Interviewer: What is the target, and where does the binder sit?

Designer: It is a GntR family transcriptional regulator from Nocardia, possibly just one domain. The binder, a nanobody, is modelled against a mostly helical surface with charged and hydrophobic patches.

Interviewer: The target sequence is MNARRGRTPLSERVYRSLQRDLAAGALVPTERLGEERLAETYGVSRTPVREALARLYADGLLERHADGLYPYRPRVDELGDLYELRIVLEARGIQRLQAPAAGLPEPLAATAPPRAPGPVTLPAPPGQPSGLPNTEAVRGELETWRRIRAHPPAPGAALITADEQFHTTLLHAAGNSALADALTTVHARVRPVRALDMPTPARIAAMADDHIAIAEQLLSRDFETALRTLLAHLTSSRAHVLTRARRALELTRLAQAVRE

The starting nanobody is QVQLQESGGGSVQAGGSLRLSCVASGSNSSFNVMDWYRQAPGKQRELVAGILRSGLEFYGDFVKGRFTISRDNAKNTVYLQMDSLKPEDTAVYYCAARLYEGGRYSDPYWGHGTQVTVSS

The two are predicted to dock like this:
Amino acid sequence: MNARRGRTPLSERVYRSLQRDLAAGALVPTERLGEERLAETYGVSRTPVREALARLYADGLLERHADGLYPYRPRVDELGDLYELRIVLEARGIQRLQAPAAGLPEPLAATAPPRAPGPVTLPAPPGQPSGLPNTEAVRGELETWRRIRAHPPAPGAALITADEQFHTTLLHAAGNSALADALTTVHARVRPVRALDMPTPARIAAMADDHIAIAEQLLSRDFETALRTLLAHLTSSRAHVLTRARRALELTRLAQAVRE
Amino acid sequence: QVQLQESGGGSVQAGGSLRLSCVASGSNSSFNVMDWYRQAPGKQRELVAGILRSGLEFYGDFVKGRFTISRDNAKNTVYLQMDSLKPEDTAVYYCAARLYEGGRYSDPYWGHGTQVTVSS
């Protein structure tokens, strides 16, 4: 085994140390992360610092402003709004698969007490029959998430990307790539807070169980159950994201109080 | 057309190392998954390792940390670094892949296989 260059302990050490500090709220979101200052702090050259910062930025843990890189700062109200949009987009994908006759709103639904935003039921476009138009894509995702369930990975960017792909693939499979494109925009805006989240192995297994259940229900054409499973899954994901965002802000506040 | 070509097989003594390569040609599209399978005489093919488009890596239970899958995007190549090889690792190793484009998966593409022989 070659243990040399791609195995740079300095870059990895700086990355892990900064990652821990970001997760703990120890880096103030209003302070720029300068290469020279960090190189001095870690007793290294600027190269391993630059590499570590580039990785953290790609992970979504840093924000680029006009004058440089800063720690990501969650925006709790924005995240709540983004999850409402996510629910609308994703639920609509499953509703497209249900039947053209289900496209009209129910009169009782129009008079029901207010509740969380629900999916809008629309008739299927002409020339698109009911049912799942791309079952191979759903089977591919099912196979993937069964592998993840059997061998839960560590939390990180690769898991987040796999989760995003699951949800966008379902929208593509439902026959509306515009919904999938819109969801990709939501994913990009939520990804930074998810990069701060370090789910336990049990949470990763539960996520995989939900994805497997949704995929299996879609493949058996049980769209009503798939929609309920998806909504419960998204509601749980929203709760975790908002909790993590509030915790990140509280950790930053506590760290600033100690300094003063 | 997409073609997968394995290389890097050969004979090695137990405890040794080999590095398998799988070069994909005929498409610049992103592969959703690239897998290594192996098949010993009289046995079923079994998954050795896989790497997803997202970068997630998977390993068969028998690997127990001895193998590492990786990819080199510049060369359209996926590698399987096999260390601490045992005689029971003797098999033909196959590369397999599925393309992922616009939310669609291709059927699997398969390579021709490369022989790995581990002697006591």

How should I read the results?

Designer: All structures and binding effects here are computed, so treat them as plausible estimates rather than measurements. Numbering runs sequentially along each chain, not by an antibody scheme. Each design is compared with the baseline, the best so far.

Interviewer: What does N32Y+L99V+G102R do to the nanobody?

Designer: It is predicted to weaken binding greatly. In CDR1, N32 hydrogen-bonds to target Q165, while CDR3's L99 and G102 make little or no contact. A bulky tyrosine may disrupt that bond, but the model cannot place the variant reliably, and no single substitution can be blamed.

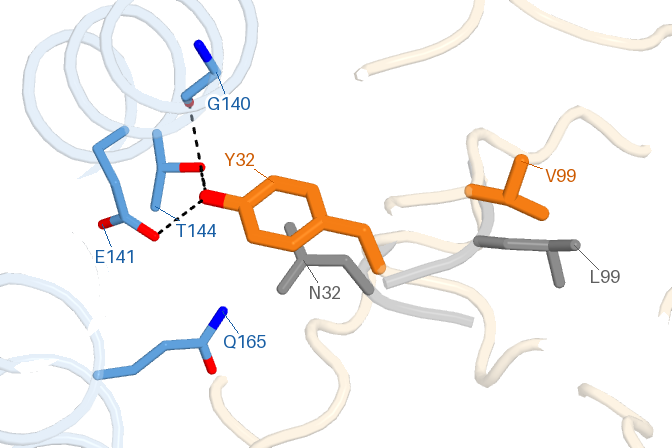
N32Y and L99V near target G140, E141, T144 and Q165, with old side chains gray, new ones orange and target residues blue. Dashes in these pictures mark polar contacts in a single prediction; the text counts only contacts that most of the models share.

Interviewer: And L56V, in CDR2?

Designer: Predicted binding is essentially unchanged, so leucine stays. It nestles against target I148, P153, A158 and L159. The shorter valine reaches only P153 and A158, apparently enough on this hydrophobic patch.

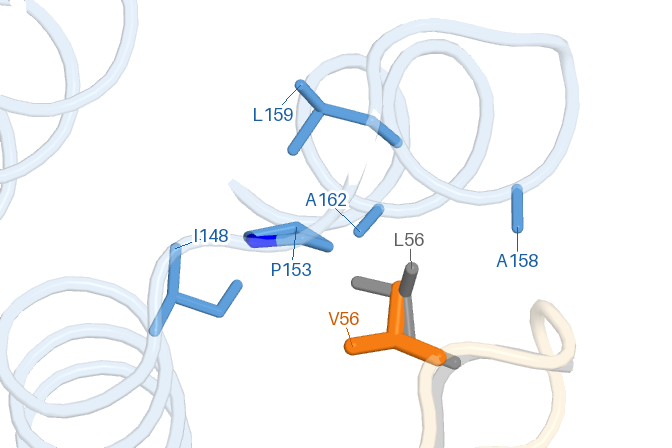
L56V with target I148, P153, A158 and L159.

Interviewer: What about R53K?

Designer: The calculation disfavors it. This CDR2 arginine hydrogen-bonds to target Q165, and with lysine the binding geometry becomes uncertain. The charge is preserved, so arginine's reach or its broad hydrogen-bonding group probably matters.

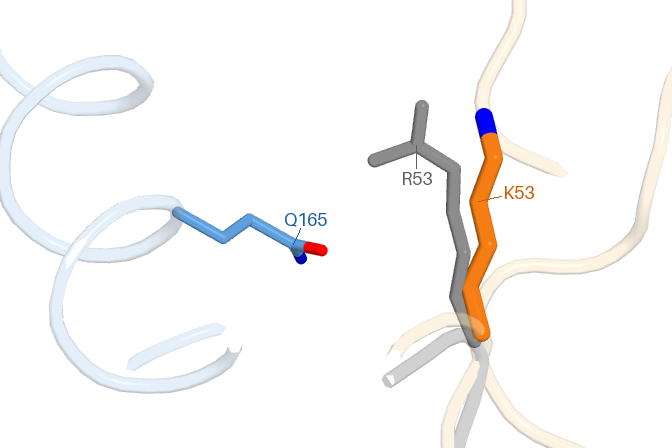
R53K beside target Q165.

Interviewer: How does V33L+D35Y+G55M fare?

Designer: It is much less likely to bind, by the model, and has no dependable placement. Binder V33 and G55 only graze the target, but D35 in CDR1 forms a salt bridge with target R147. Neutral tyrosine cannot replace that, though all three substitutions add bulk and could contribute.

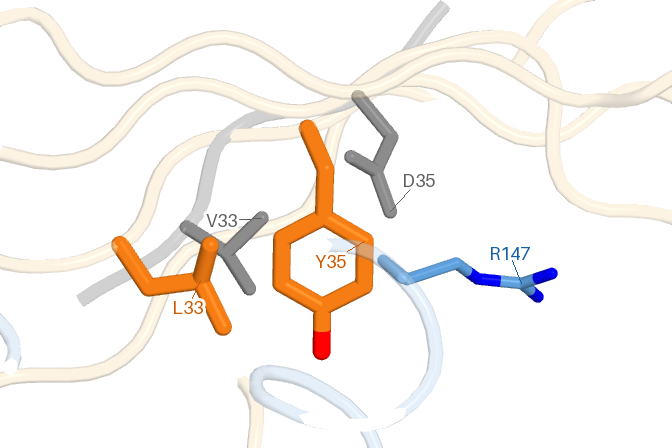
D35Y and V33L near target R147.

Interviewer: What happens with L56I?

Designer: Predicted binding is improved, making this the baseline. Isoleucine keeps target I148, P153 and A158 but gives up L159. Elsewhere, R98 in CDR3 gains a salt bridge with target E136. That may explain the gain, since the local packing does not.

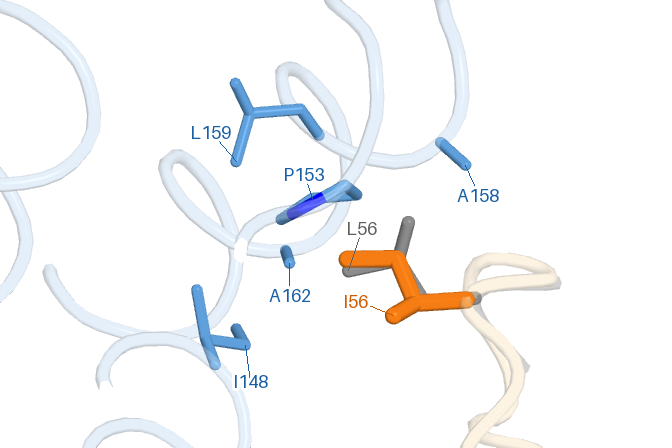
L56I with target I148, P153, A158 and L159.

Interviewer: Suppose we make L52F+I56L+F58L, all in CDR2?

Designer: The predicted effect is strongly negative. In the baseline, L52 rests on target T144, I56 on the hydrophobic patch, and F58 on target R147 and I148. The replacements remain hydrophobic, suggesting a problem of shape, but no trustworthy complex emerges to show where.

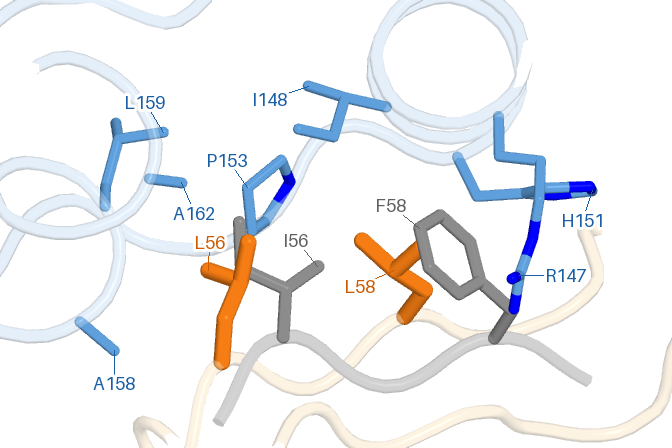
I56L and F58L near target R147, I148, P153 and A158.

Interviewer: And L52F alone?

Designer: It is strongly disfavored by the calculation. Leucine's contact with target T144 gives way to an unsettled interface. The larger, rigid ring may not fit with the nanobody seated as it is here.

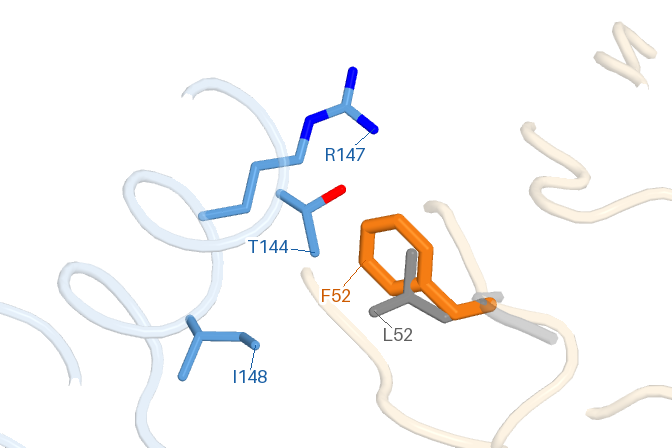
L52F near target T144, R147 and I148.

Interviewer: What about G50F+L52F+G102S?

Designer: Predicted binding is sharply reduced, with no reliable geometry. Binder G50 lies at the fringe of target R147, and G102 near target H172. A second ring could crowd CDR2, but L52F alone already does badly, so the glycine substitutions remain hard to judge.

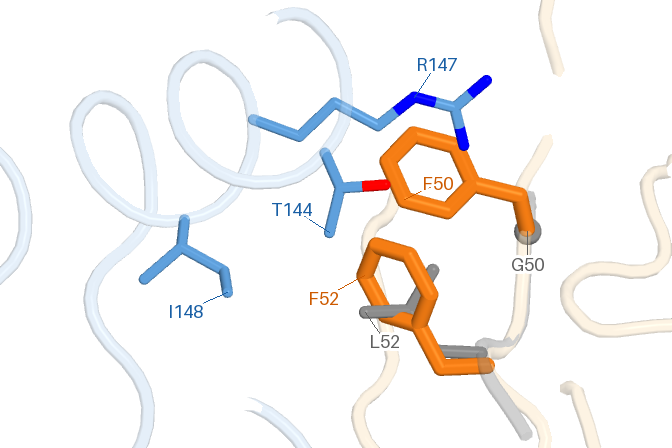
L52F and G50F, overlaid on the earlier design's pose, near target T144, R147 and I148.

Interviewer: How does D35Y+G103Q+R104Y compare?

Designer: The model makes it far less likely to bind and cannot position it convincingly. CDR3's G103 and R104 only brush the target, whereas D35Y again removes the salt bridge to target R147. That makes it a suspect, though losing glycine's flexibility could also matter.

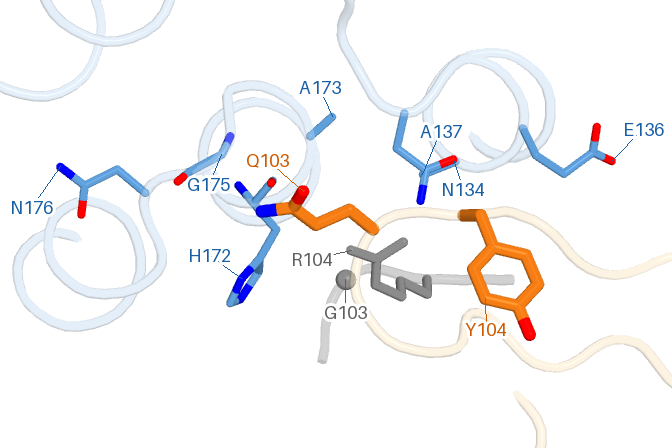
G103Q and R104Y, overlaid on the earlier design's pose, near target N134, A137 and H172.

Interviewer: What does F58L do by itself?

Designer: It is predicted to weaken binding greatly. The phenylalanine lies against target R147 and I148, and leucine leaves the complex poorly defined. In this arrangement, the ring's broad face may provide support that leucine cannot.

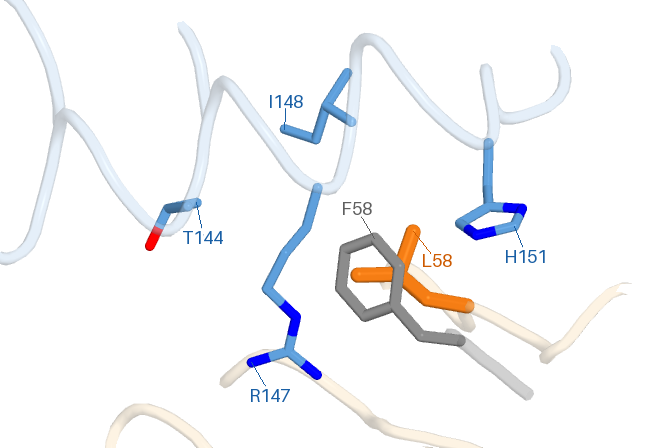
F58L near target R147 and I148.

Interviewer: And F58T?

Designer: The calculation disfavors it. The small, polar threonine keeps target R147 but loses I148. Binder L47 and L52 pick up those two residues respectively, and Y59's backbone hydrogen-bonds to target H151. However, binder R98 loses its salt bridge with E136, and the new contacts apparently do not compensate.

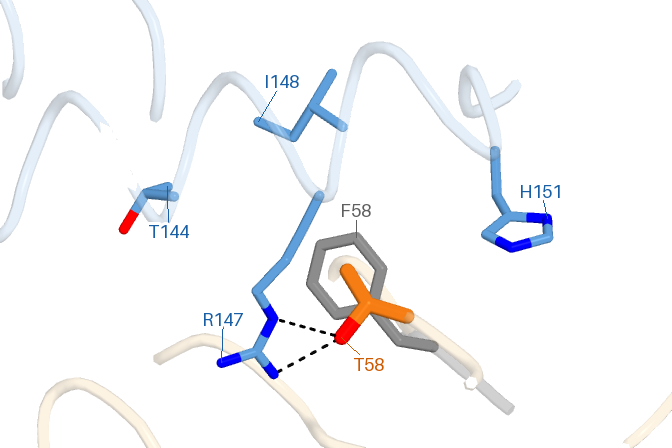
F58T near target R147, I148 and H151.

Interviewer: What about R98L?

Designer: Predicted binding drops steeply, so the L56I design remains the baseline. Leucine cannot form arginine's salt bridge with target E136, and no clear binding position survives. This suggests that the charge helps anchor CDR3.

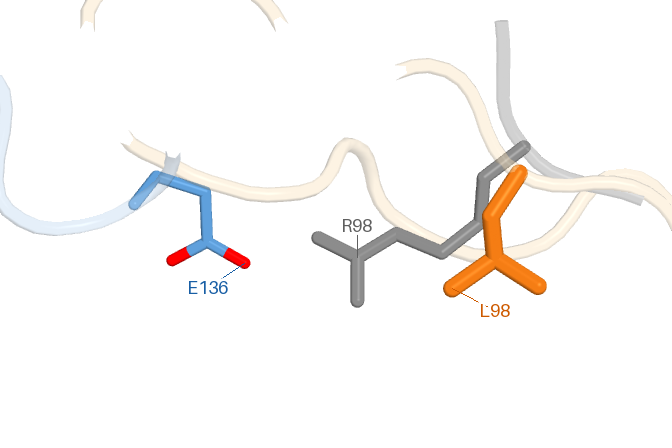
R98L, overlaid on the earlier design's pose, beside target E136.

Interviewer: What comes of L52F+I56L+Y100R?

Designer: It is predicted to strengthen binding greatly and becomes the baseline. Binder Y100 had contacted target Q165 and T169. R100 instead forms a salt bridge with E141, hydrogen-bonds to A137's backbone and rests on G140. Binder F52 touches target R147 as well as T144, and L56 regains L159.

The nanobody also shifts. Its framework L47 meets target H151 and its R104 meets E136, while its R98 comes near the like-charged R147. Binder N32 loses target Q165, and S54 loses T161 and A162. Arginine suits the acidic E141, and the shift may make room for F52, but Y100R is not tested alone, so credit belongs to the combination.

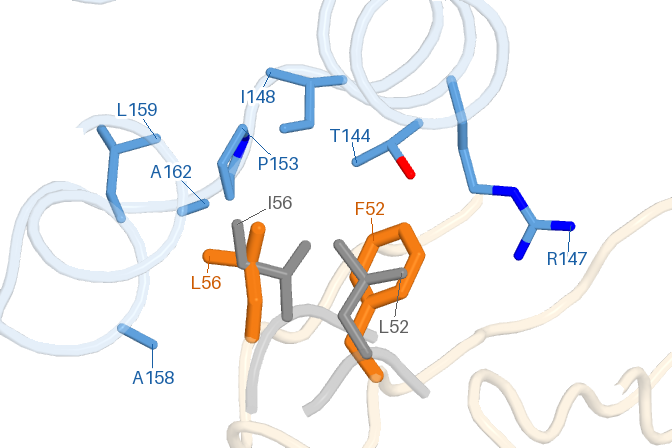
I56L and L52F with target T144, R147, I148 and L159.

Interviewer: How about Y105L, in CDR3?

Designer: The predicted effect is large and negative. The tyrosine now lies across target G140 and E143 and hydrogen-bonds to T144. Leucine has neither ring nor hydroxyl, and either loss could explain why the model no longer settles on a complex.

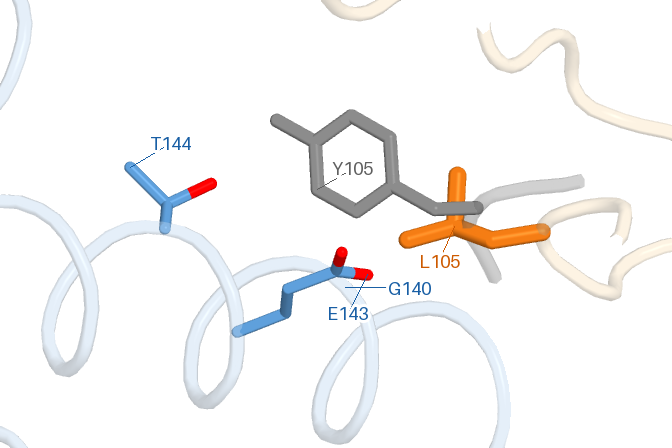
Y105L near target G140, E143 and T144.

Interviewer: And F58L on this baseline?

Designer: The calculation favors it, and it is kept. Here F58 touches target R147 and H151, while leucine also reaches I148 and P153. Binder Y59 gains a backbone hydrogen bond to H151, although F52 loses R147. The shifted nanobody seems to suit a branched side chain, which would explain the reversal from before.

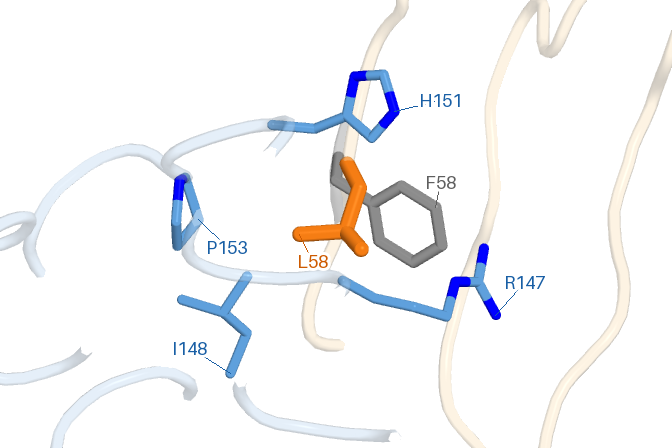
F58L with target R147, I148, H151 and P153.

Interviewer: Which design is best overall?

Designer: The one carrying L52F+F58L+Y100R relative to the start. It has much better predicted binding and a confidently modelled interface.

Its sequence is QVQLQESGGGSVQAGGSLRLSCVASGSNSSFNVMDWYRQAPGKQRELVAGIFRSGLELYGDFVKGRFTISRDNAKNTVYLQMDSLKPEDTAVYYCAARLREGGRYSDPYWGHGTQVTVSS

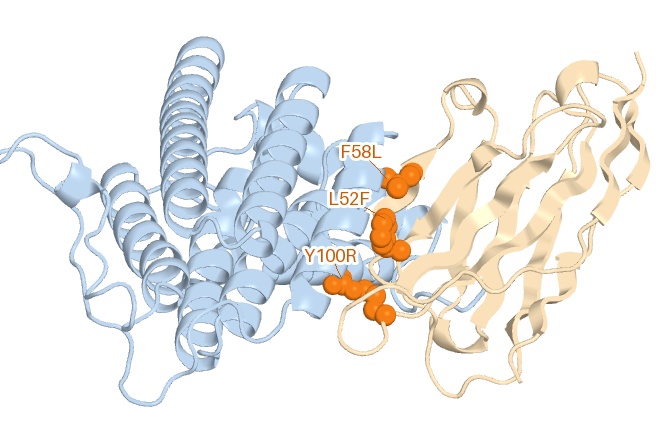
The final complex, with the target pale blue, the binder pale orange and side chains differing from the start as orange spheres.

Interviewer: So what does this target want from a binder?

Designer: The predictions favor hydrophobic CDR2 side chains beside a positively charged CDR3. Binder L56 and L58 cover the target patch around I148 and P153, while F52 rests on T144. Binder R98, R100 and R104 pair with target E143, E141 and E136 respectively. Binder D35 meets target R147, and Y105 packs and hydrogen-bonds at T144.

They argue against leucine at binder 98 or 105, lysine at 53, threonine at 58, and combinations that remove D35. Avoid treating positions 52 and 58 in isolation: F52 and L58 are favored only in designs that also carry R100 and sit in the shifted arrangement.